Single changes in a nanobody against a bacterial CBS-domain regulator

The target is a putative bacterial transcriptional regulator with C-terminal CBS domains, and the sequence used may be just one domain of it.

Target sequence: MSIAFEKLKARLLANPKVKAEYDALAPEFEIAAELLRARLRAGLSQAELAARMGTSQSTIARLENGQTLPSTKTLLRFAEATGSKMHVRLSAA

Starting nanobody (VHH), numbered sequentially along the chain: DVQLQASGGGSVQAGGSLRLSCVASQNVFSKNAAGWYRQVPGSQRERVALIYGEDTDYAGSVEGRFTISRDNAKNSIYLQMNNLKPEDSAVYYCRAIGDRSYWGQGTQVTVSS

Structure prediction before any mutation:
């Protein structure tokens, strides 16, 4: 993930109004923000999380910047590795 | 590469206060998690405080007494330590948590009775 994109993401998530607009853009970015938050809350580097999941640091980076839409299996493994619970909700538009 | 330098340790009597600082050679705190850890000789390094986004998390033994904060303009995090106890005596390390972990060298805190 580029430094410029990471700075933009941090600014977006720090401002509640901008975060709301970010979340409405695409499901993969909404998921990526939740995955990033889960890893940071667990106090894990991308490399440490990757080791727990049996994958590469670059795979974690792609998931966290919205480049890859994760499978349900990947979400469950991510949740387990970060001590998080996965809840899925499909709400009416 | 990325270097973290912790400072602000020293000796203080129980009930006193200290403020630890950690400066990074690069901007590694603004987009990542960061934390303070401590280690007593012969023990494992333990997490004391974590900051990520607008959220913080503290070890139970320091909650209400210690406050972690971040100043992105100065590439720094801080640990304000109030009402210090002898049990808080340790070497304190800062950590940046991004693609990998980056650790500071440590600063000694000694709290006398």
């Amino acid at each position: 993930m580029s430094i410029a994109f990471e700075k933009l993401k941090a600014r977006l998530l720090a401002n509640p109004k901008v975060k709301a607009e970010y979340d409405a853009l695409a499901p993969e970015f909404e998921i990526a923000a939740e995955l990033l938050r889960a890893r940071l809350r667990a106090g894990l580097s991308q490399a440490e999380l990757a080791a727990r999941m049996g994958t590469s640091q670059s795979t974690i980076a792609r998931l966290e910047n919205g480049q890859t839409l994760p499978s349900t299996k990947t979400l469950l493994r991510f949740a387990e590795a970060t001590g998080s619970k996965m809840h899925v909700r499909l709400s009416a538009a | 590469d990325v270097q973290l330098q912790a400072s602000g340790g020293g000796s203080v009597q129980a009930g006193g206060s200290l403020r630890l600082s950690c400066v990074a050679s690069q901007n590694v705190f603004s987009k990542n998690a960061a934390g303070w850890y401590r280690q007593v000789p012969g023990s494992q390094r333990e997490r004391v405080a974590l900051i990520y986004g607008e959220d913080t998390d503290y070890a139970g033994s320091v909650e209400g007494r210690f406050t972690i904060s971040r100043d992105n303009a100065k590439n720094s995090i801080y640990l304000q330590m109030n009402n210090l106890k002898p049990e808080d005596s340790a070497v304190y390390y800062c950590r940046a948590i991004g693609d990998r972990s980056y650790w500071g060298q440590g600063t000694q805190v000694t709290v006398s009775s």

All structures and effects described here come from computation, and none has been measured in the laboratory.

(1) Y52S scores far below the parent, which is the best design so far and at this point the starting nanobody. In the parent, Tyr52 of CDR2 lies against the target's Leu40 and Arg41, both in a helix. With serine, the complex cannot be modelled reliably. A side chain this short probably cannot replace the broad surface that the ring presents to them.

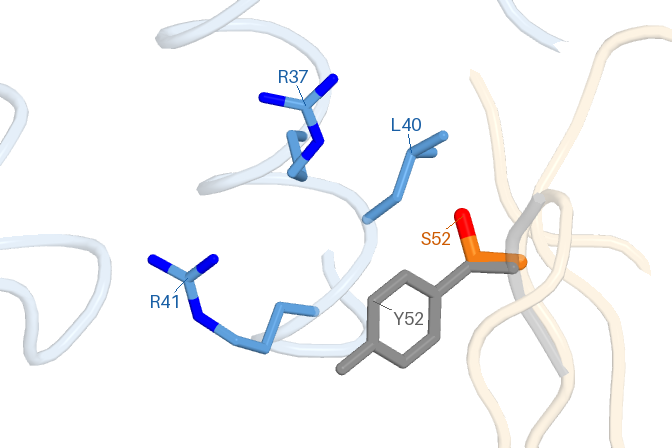
Y52S overlaid on the parent's pose, with the old side chain in gray, the new one in orange and target Arg37, Leu40 and Arg41 in blue. Only one of the repeated predictions is pictured each time, with dashes for its possible hydrogen bonds; the discussion ignores those that don't recur across predictions.

(2) With Y52H, computed binding goes down, though less steeply than with serine. Histidine keeps a flat ring, but a smaller and more polar one, which may cover target Leu40 and Arg41 less well than tyrosine does. The variant's placement on the target is uncertain, so its contacts cannot be compared.

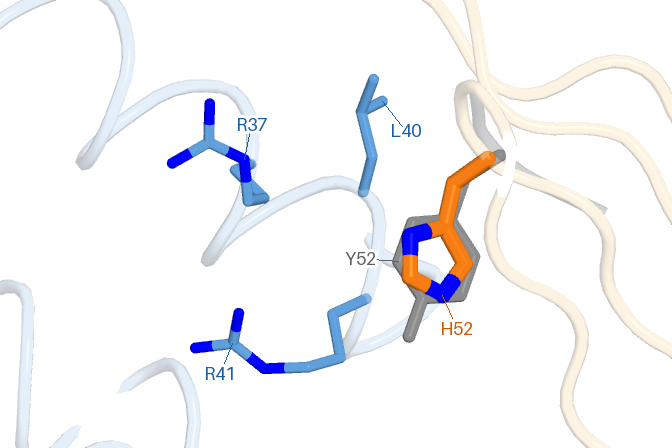
Y52H beside target Arg37, Leu40 and Arg41.

(3) Y52K is predicted to be highly damaging. No dependable binding mode emerges to replace the tyrosine's contacts with target Leu40 and Arg41. Lysine has length but no flat face, and its positive charge may be an added liability close to the target's Arg37 and Arg41.

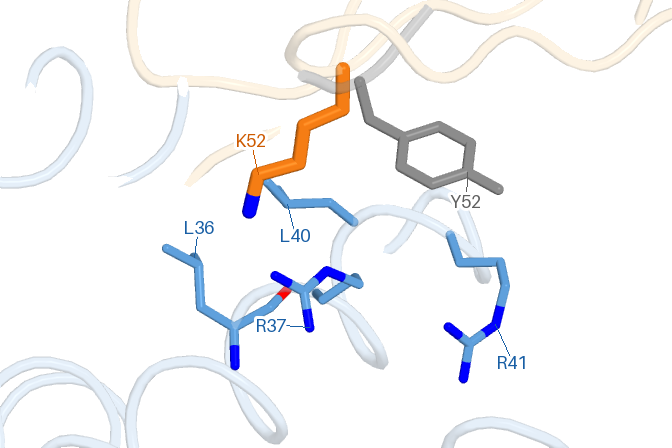
Y52K superimposed on the parent's pose, with target Leu36, Arg37, Leu40 and Arg41.

(4) L50E scores well below the parent. The nanobody's Leu50, also in CDR2, rests against target Arg41 and Gly43, whereas the glutamate variant has no well-defined position on the target. Although an acid might seem a natural partner for arginine, the result suggests that this spot needs a close nonpolar fit, where a charge would be costly to bury.

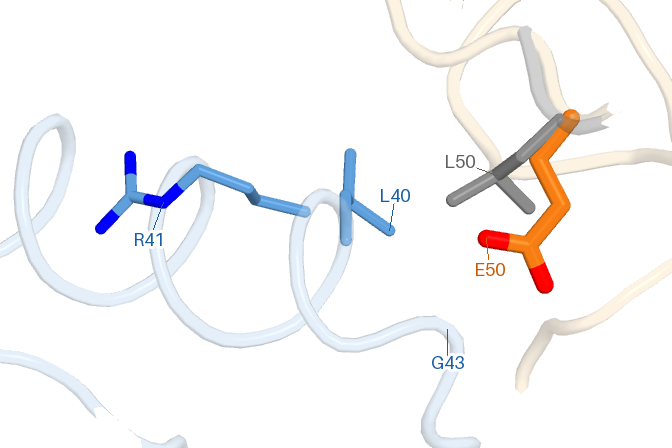
L50E laid over the parent's pose near target Leu40, Arg41 and Gly43.

(5) Computed binding goes down sharply with D99F. Asp99 in CDR3 forms main-chain hydrogen bonds with the main chain of target Gln46 and Ala47, at the start of a helix. Phenylalanine could in principle make the same bonds, yet the variant is not docked with any certainty. Aspartate may help to shape the loop, but the contacts do not show why it matters.

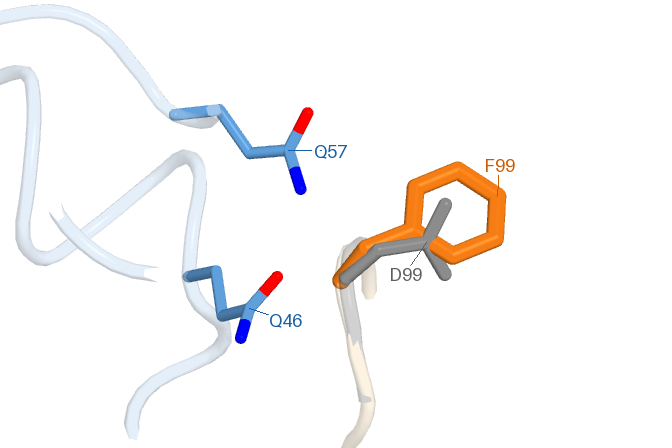
D99F with target Gln46 and Gln57.

(6) R95Y is predicted to be severely damaging. The parent's Arg95, in CDR3, both donates a hydrogen bond to the backbone of target Gly43 and forms a salt bridge with Glu48. The tyrosine variant yields no trustworthy complex. A neutral ring cannot form the salt bridge, and it is unlikely to span both partners as the guanidinium group does.

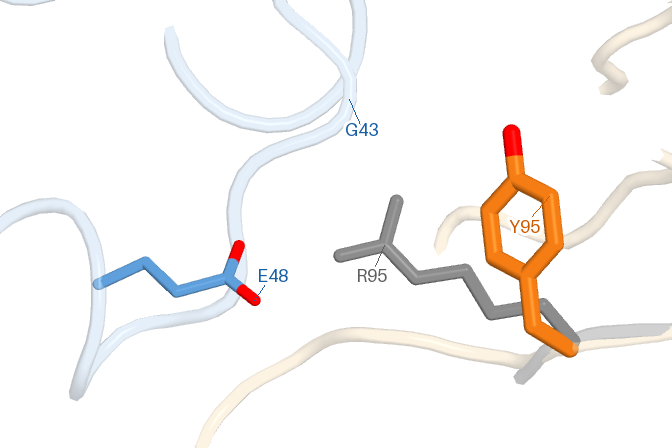
R95Y placed on the parent's pose, alongside target Gly43 and Glu48.

(7) D99Y also scores far below the parent. As with phenylalanine, the model is too uncertain to show whether the backbone bonds to target Gln46 and Ala47 survive. Adding a hydroxyl to the ring evidently does not restore whatever the small, acidic side chain provides.

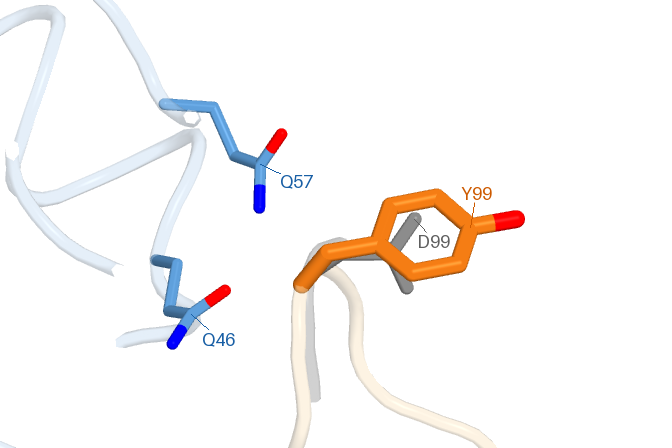
D99Y next to target Gln46 and Gln57.

(8) R100Y is predicted to be advantageous. Arg100 in CDR3 only grazes target Ser45, while the new tyrosine settles against Ala47. A flexible, charged side chain with little part in the interface thus gives way to a ring that can cover a small nonpolar residue, which plausibly accounts for the gain. This variant becomes the parent.

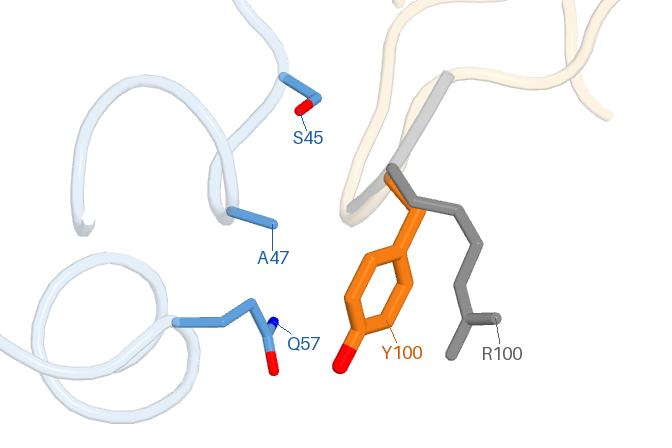
R100Y among target Ser45, Ala47 and Gln57.

(9) With Y52D, computed binding goes down a long way. The aspartate forms a salt bridge with target Arg37 in place of the tyrosine's contacts with Leu40 and Arg41, and the nanobody sits differently on the target. The new ion pair therefore belongs to another binding mode, and it apparently cannot make up for losing the ring.

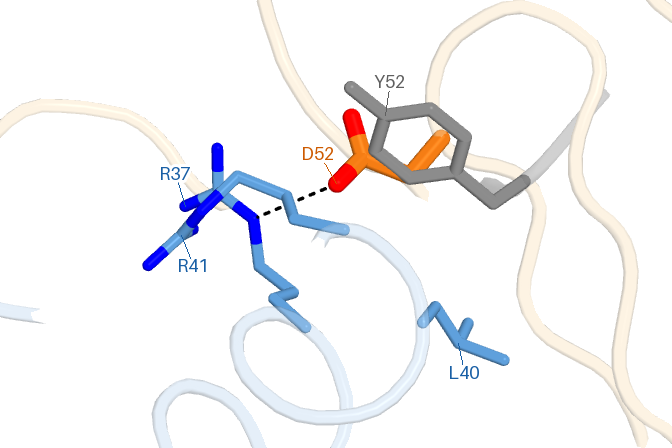
Y52D with target Arg37, Leu40 and Arg41.

(10) A33T scores far below the parent. Ala33 of CDR1 touches target Leu40 with nothing larger than a methyl group to offer, and threonine leaves the arrangement of the complex unresolved. The likely reason is limited space, since a branched, partly polar side chain would crowd the leucine.

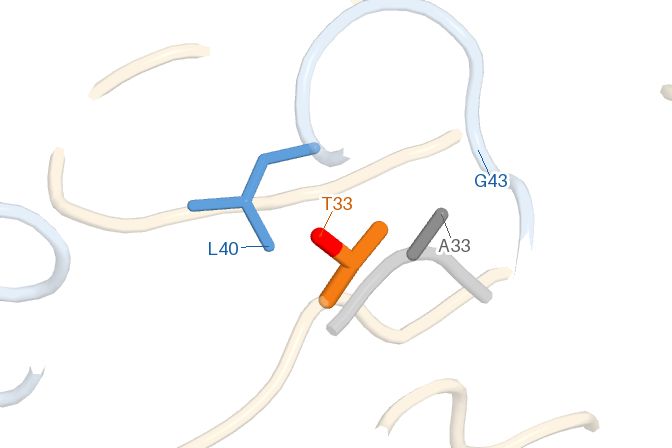
A33T facing target Leu40 and Gly43.

(11) G98Q is predicted to be tolerated, scoring about level with the parent. Gly98 in CDR3 uses its backbone to hydrogen-bond with target Arg39 and with the main chain of Gln46, and glutamine keeps both bonds. There appears to be room for a side chain here, although this one adds no contact. The parent retains glycine.

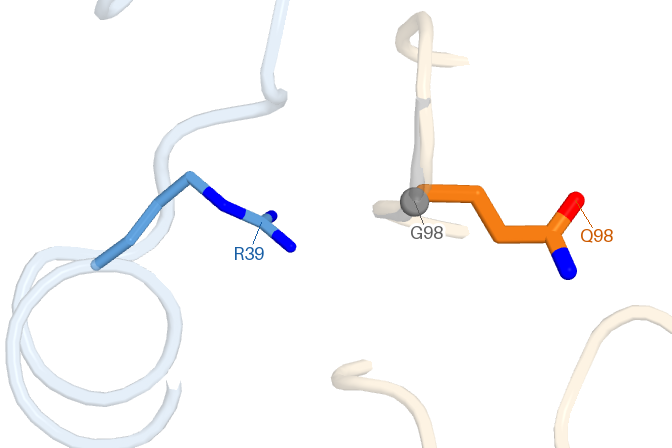
G98Q near target Arg39.

(12) Y52Q is predicted to be strongly damaging. The parent's contacts with target Leu40 and Arg41 give way to a model in which the nanobody cannot be placed reliably. Glutamine is uncharged and fairly long, so neither charge nor shortness alone explains the losses at this position. The common factor seems to be the missing tyrosine ring.

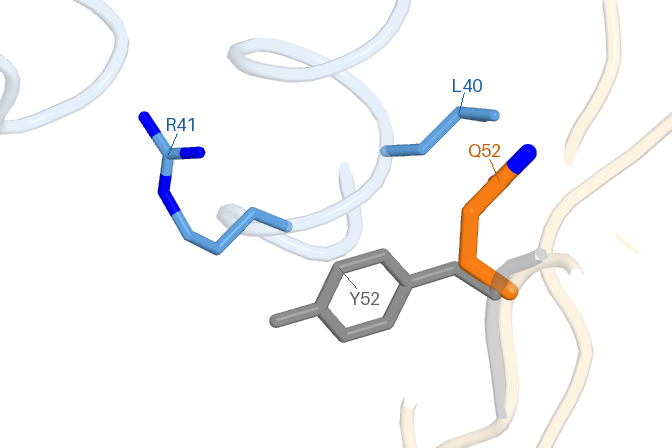
Y52Q overlaid on the parent's pose beside target Leu40 and Arg41.

(13) G98E scores below the parent. The main-chain bond to target Gln46 remains, but the bond to Arg39 is lost and no salt bridge replaces it. The neighboring nanobody residue Asp99 picks up a contact with target Gln57. Because the similarly sized glutamine is tolerated, the negative charge is the more likely cause, perhaps by shifting the loop next to the acidic Asp99.

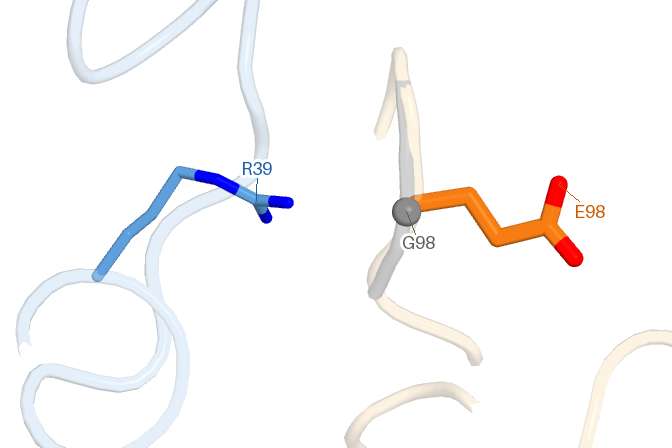
G98E near target Arg39.

(14) Computed binding goes down steeply with S101N. In the parent, the CDR3 residue Ser101 hydrogen-bonds to target Glu48, the same residue that pairs with the nanobody's Arg95. No credible docking arrangement is found for the variant. Asparagine can also donate hydrogen bonds, so the problem may be its greater bulk and different reach beside this ion pair.

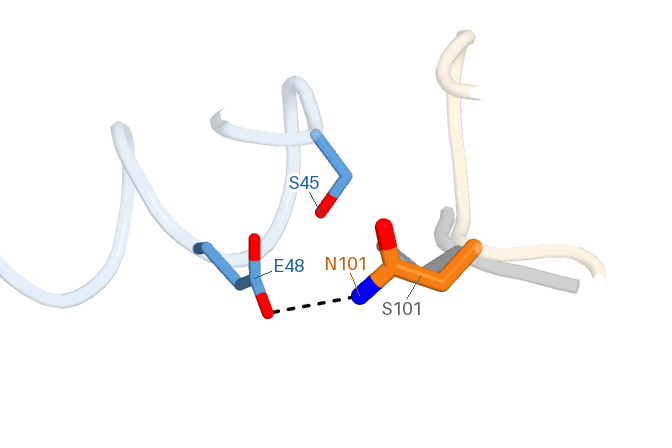
S101N with target Ser45 and Glu48.

(15) G53F scores far above the parent. Gly53 in CDR2 makes no consistent contact with the target, whereas phenylalanine lies across Leu36, Arg37 and Leu40. These residues occupy successive turns of one helix, where two leucines and the aliphatic stem of an arginine can offer a largely nonpolar surface. Covering it, right beside the patch held by Tyr52, probably explains the large gain. The change is carried forward, making G53F/R100Y the parent.

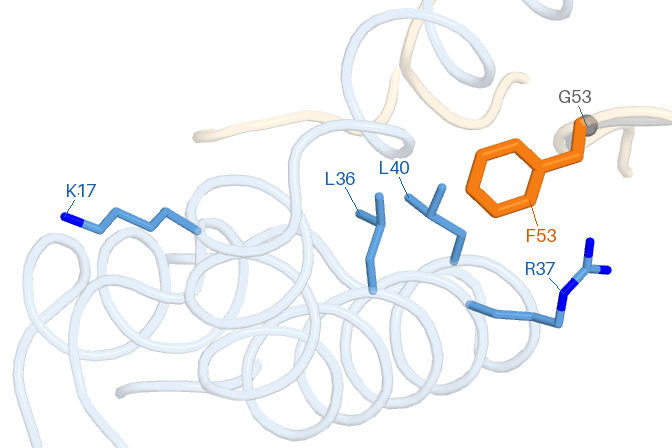
G53F with target Lys17, Leu36, Arg37 and Leu40.

(16) L50I is predicted to be very damaging. Leucine sits firmly against target Arg41 and Gly43, but isoleucine only brushes these two and Leu40. The nanobody's framework residue Arg47 gains a hydrogen bond to the backbone of target Arg41, without rescuing the variant. The two isomers differ in where they branch, so this position appears to depend on shape as well as nonpolar character.

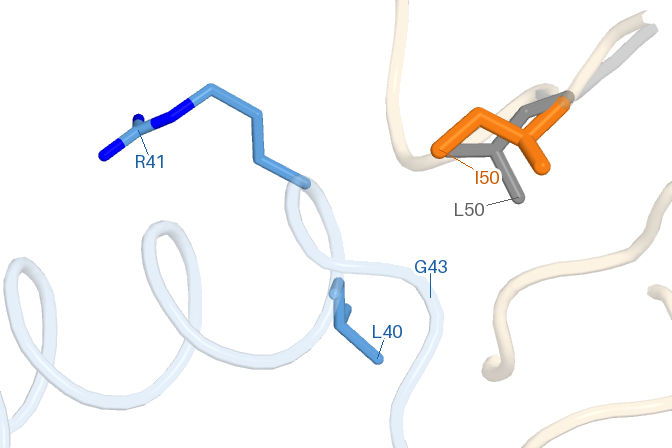
L50I beside target Leu40, Arg41 and Gly43.

(17) I97L scores well below the parent. Ile97 in CDR3 lies along the target loop formed by Gly43, Leu44 and Ser45, and leucine reaches only the first two. The nanobody's Gly98 also loses its backbone bond to target Arg39, while Asp99 gains a contact with target Gln57. Moving the branch point seems to disturb both the local fit and the seating of the adjoining CDR3 backbone.

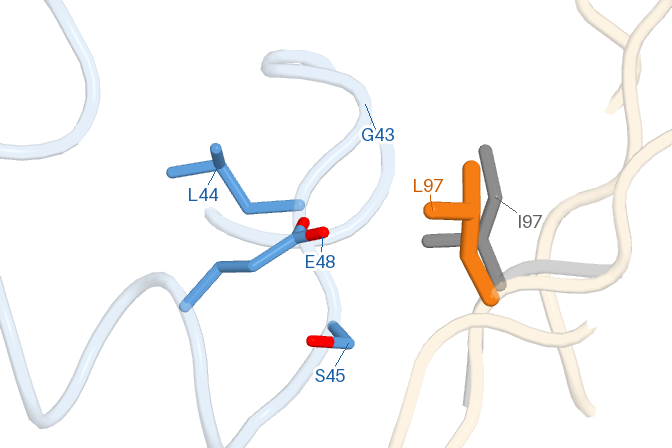
I97L against target Gly43, Leu44, Ser45 and Glu48.

(18) With I97Q, computed binding again goes down by a wide margin. Glutamine keeps the contacts with target Gly43 and Leu44 and adds a hydrogen bond to the Gly43 backbone, but it too misses Ser45. Both replacements suggest that isoleucine's fit along the whole loop matters, and one extra polar bond does not offset its loss.

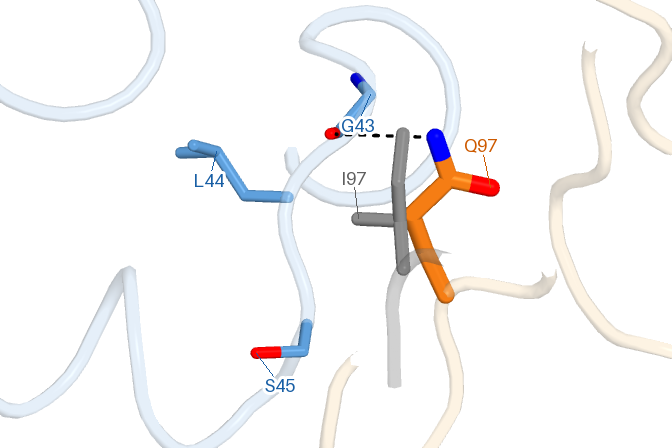
I97Q along target Gly43, Leu44 and Ser45.

(19) D99Y, now made in the G53F/R100Y parent, scores far below it. This time the contacts are resolved: the main-chain bonds to target Gln46 and Ala47 persist, and the ring adds a contact with Gln46. These contacts do not explain the drop. Aspartate may contribute through its charge or its effect on loop shape, in keeping with the earlier aromatic changes here.

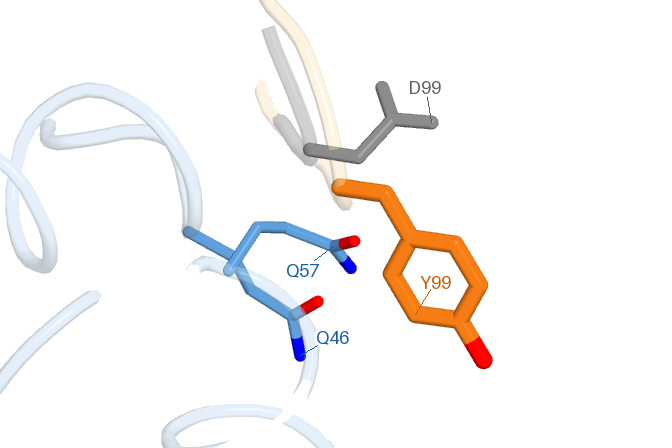
D99Y in the G53F/R100Y background, with target Gln46 and Gln57.

The best design overall is G53F/R100Y, from variant 15. It scores far above the starting nanobody, and its interface is predicted with moderate confidence.

Final sequence: DVQLQASGGGSVQAGGSLRLSCVASQNVFSKNAAGWYRQVPGSQRERVALIYFEDTDYAGSVEGRFTISRDNAKNSIYLQMNNLKPEDSAVYYCRAIGDYSYWGQGTQVTVSS

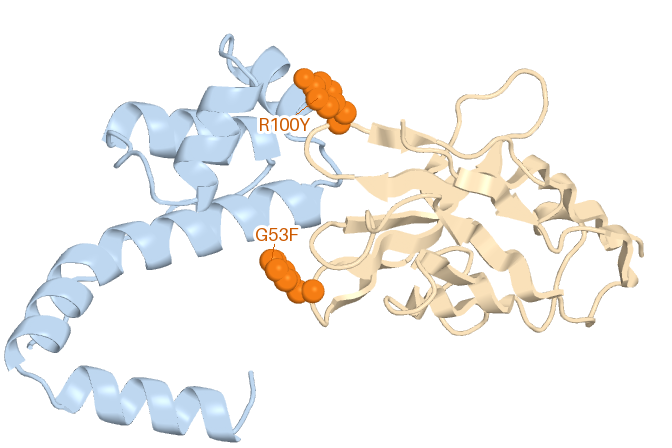
The whole final complex, with the target in pale blue, the nanobody in pale orange and the side chains changed by G53F/R100Y as orange spheres.

The predictions favor a binder that covers two neighboring parts of this target. On the helix bearing Leu36, Arg37, Leu40 and Arg41, they favor large aromatic rings, namely the nanobody's Tyr52 and Phe53, supported by a small Ala33 and by Leu50, which also reaches target Gly43. In the final model, nanobody Glu54 and Asp55 form salt bridges with target Arg37, and Arg47 bonds to the backbone of target Ala42, although no variant tests these three positions.

From target Gly43 to Glu48, the predictions favor a closely fitted CDR3. Ile97 supplies a branched nonpolar side chain along the target loop, Arg95 a positive charge linking Gly43 and Glu48, and Ser101 a small hydrogen-bond donor for Glu48. Tyr100 adds a ring against target Ala47. Nanobody positions 98 and 99 bind through their backbone, with glycine or glutamine suitable at 98 and aspartate preferred at 99.

The changes to avoid, by these predictions, are smaller or nonaromatic residues at nanobody position 52, glutamate at 50 or 98, aromatic rings at 95 or 99, added bulk at 33 or 101, and glutamine at 97. Even exchanging leucine and isoleucine at 50 or 97 is costly. Both computed gains come from placing an aromatic ring where the original residue makes little or no contact, while leaving the established contacts in place.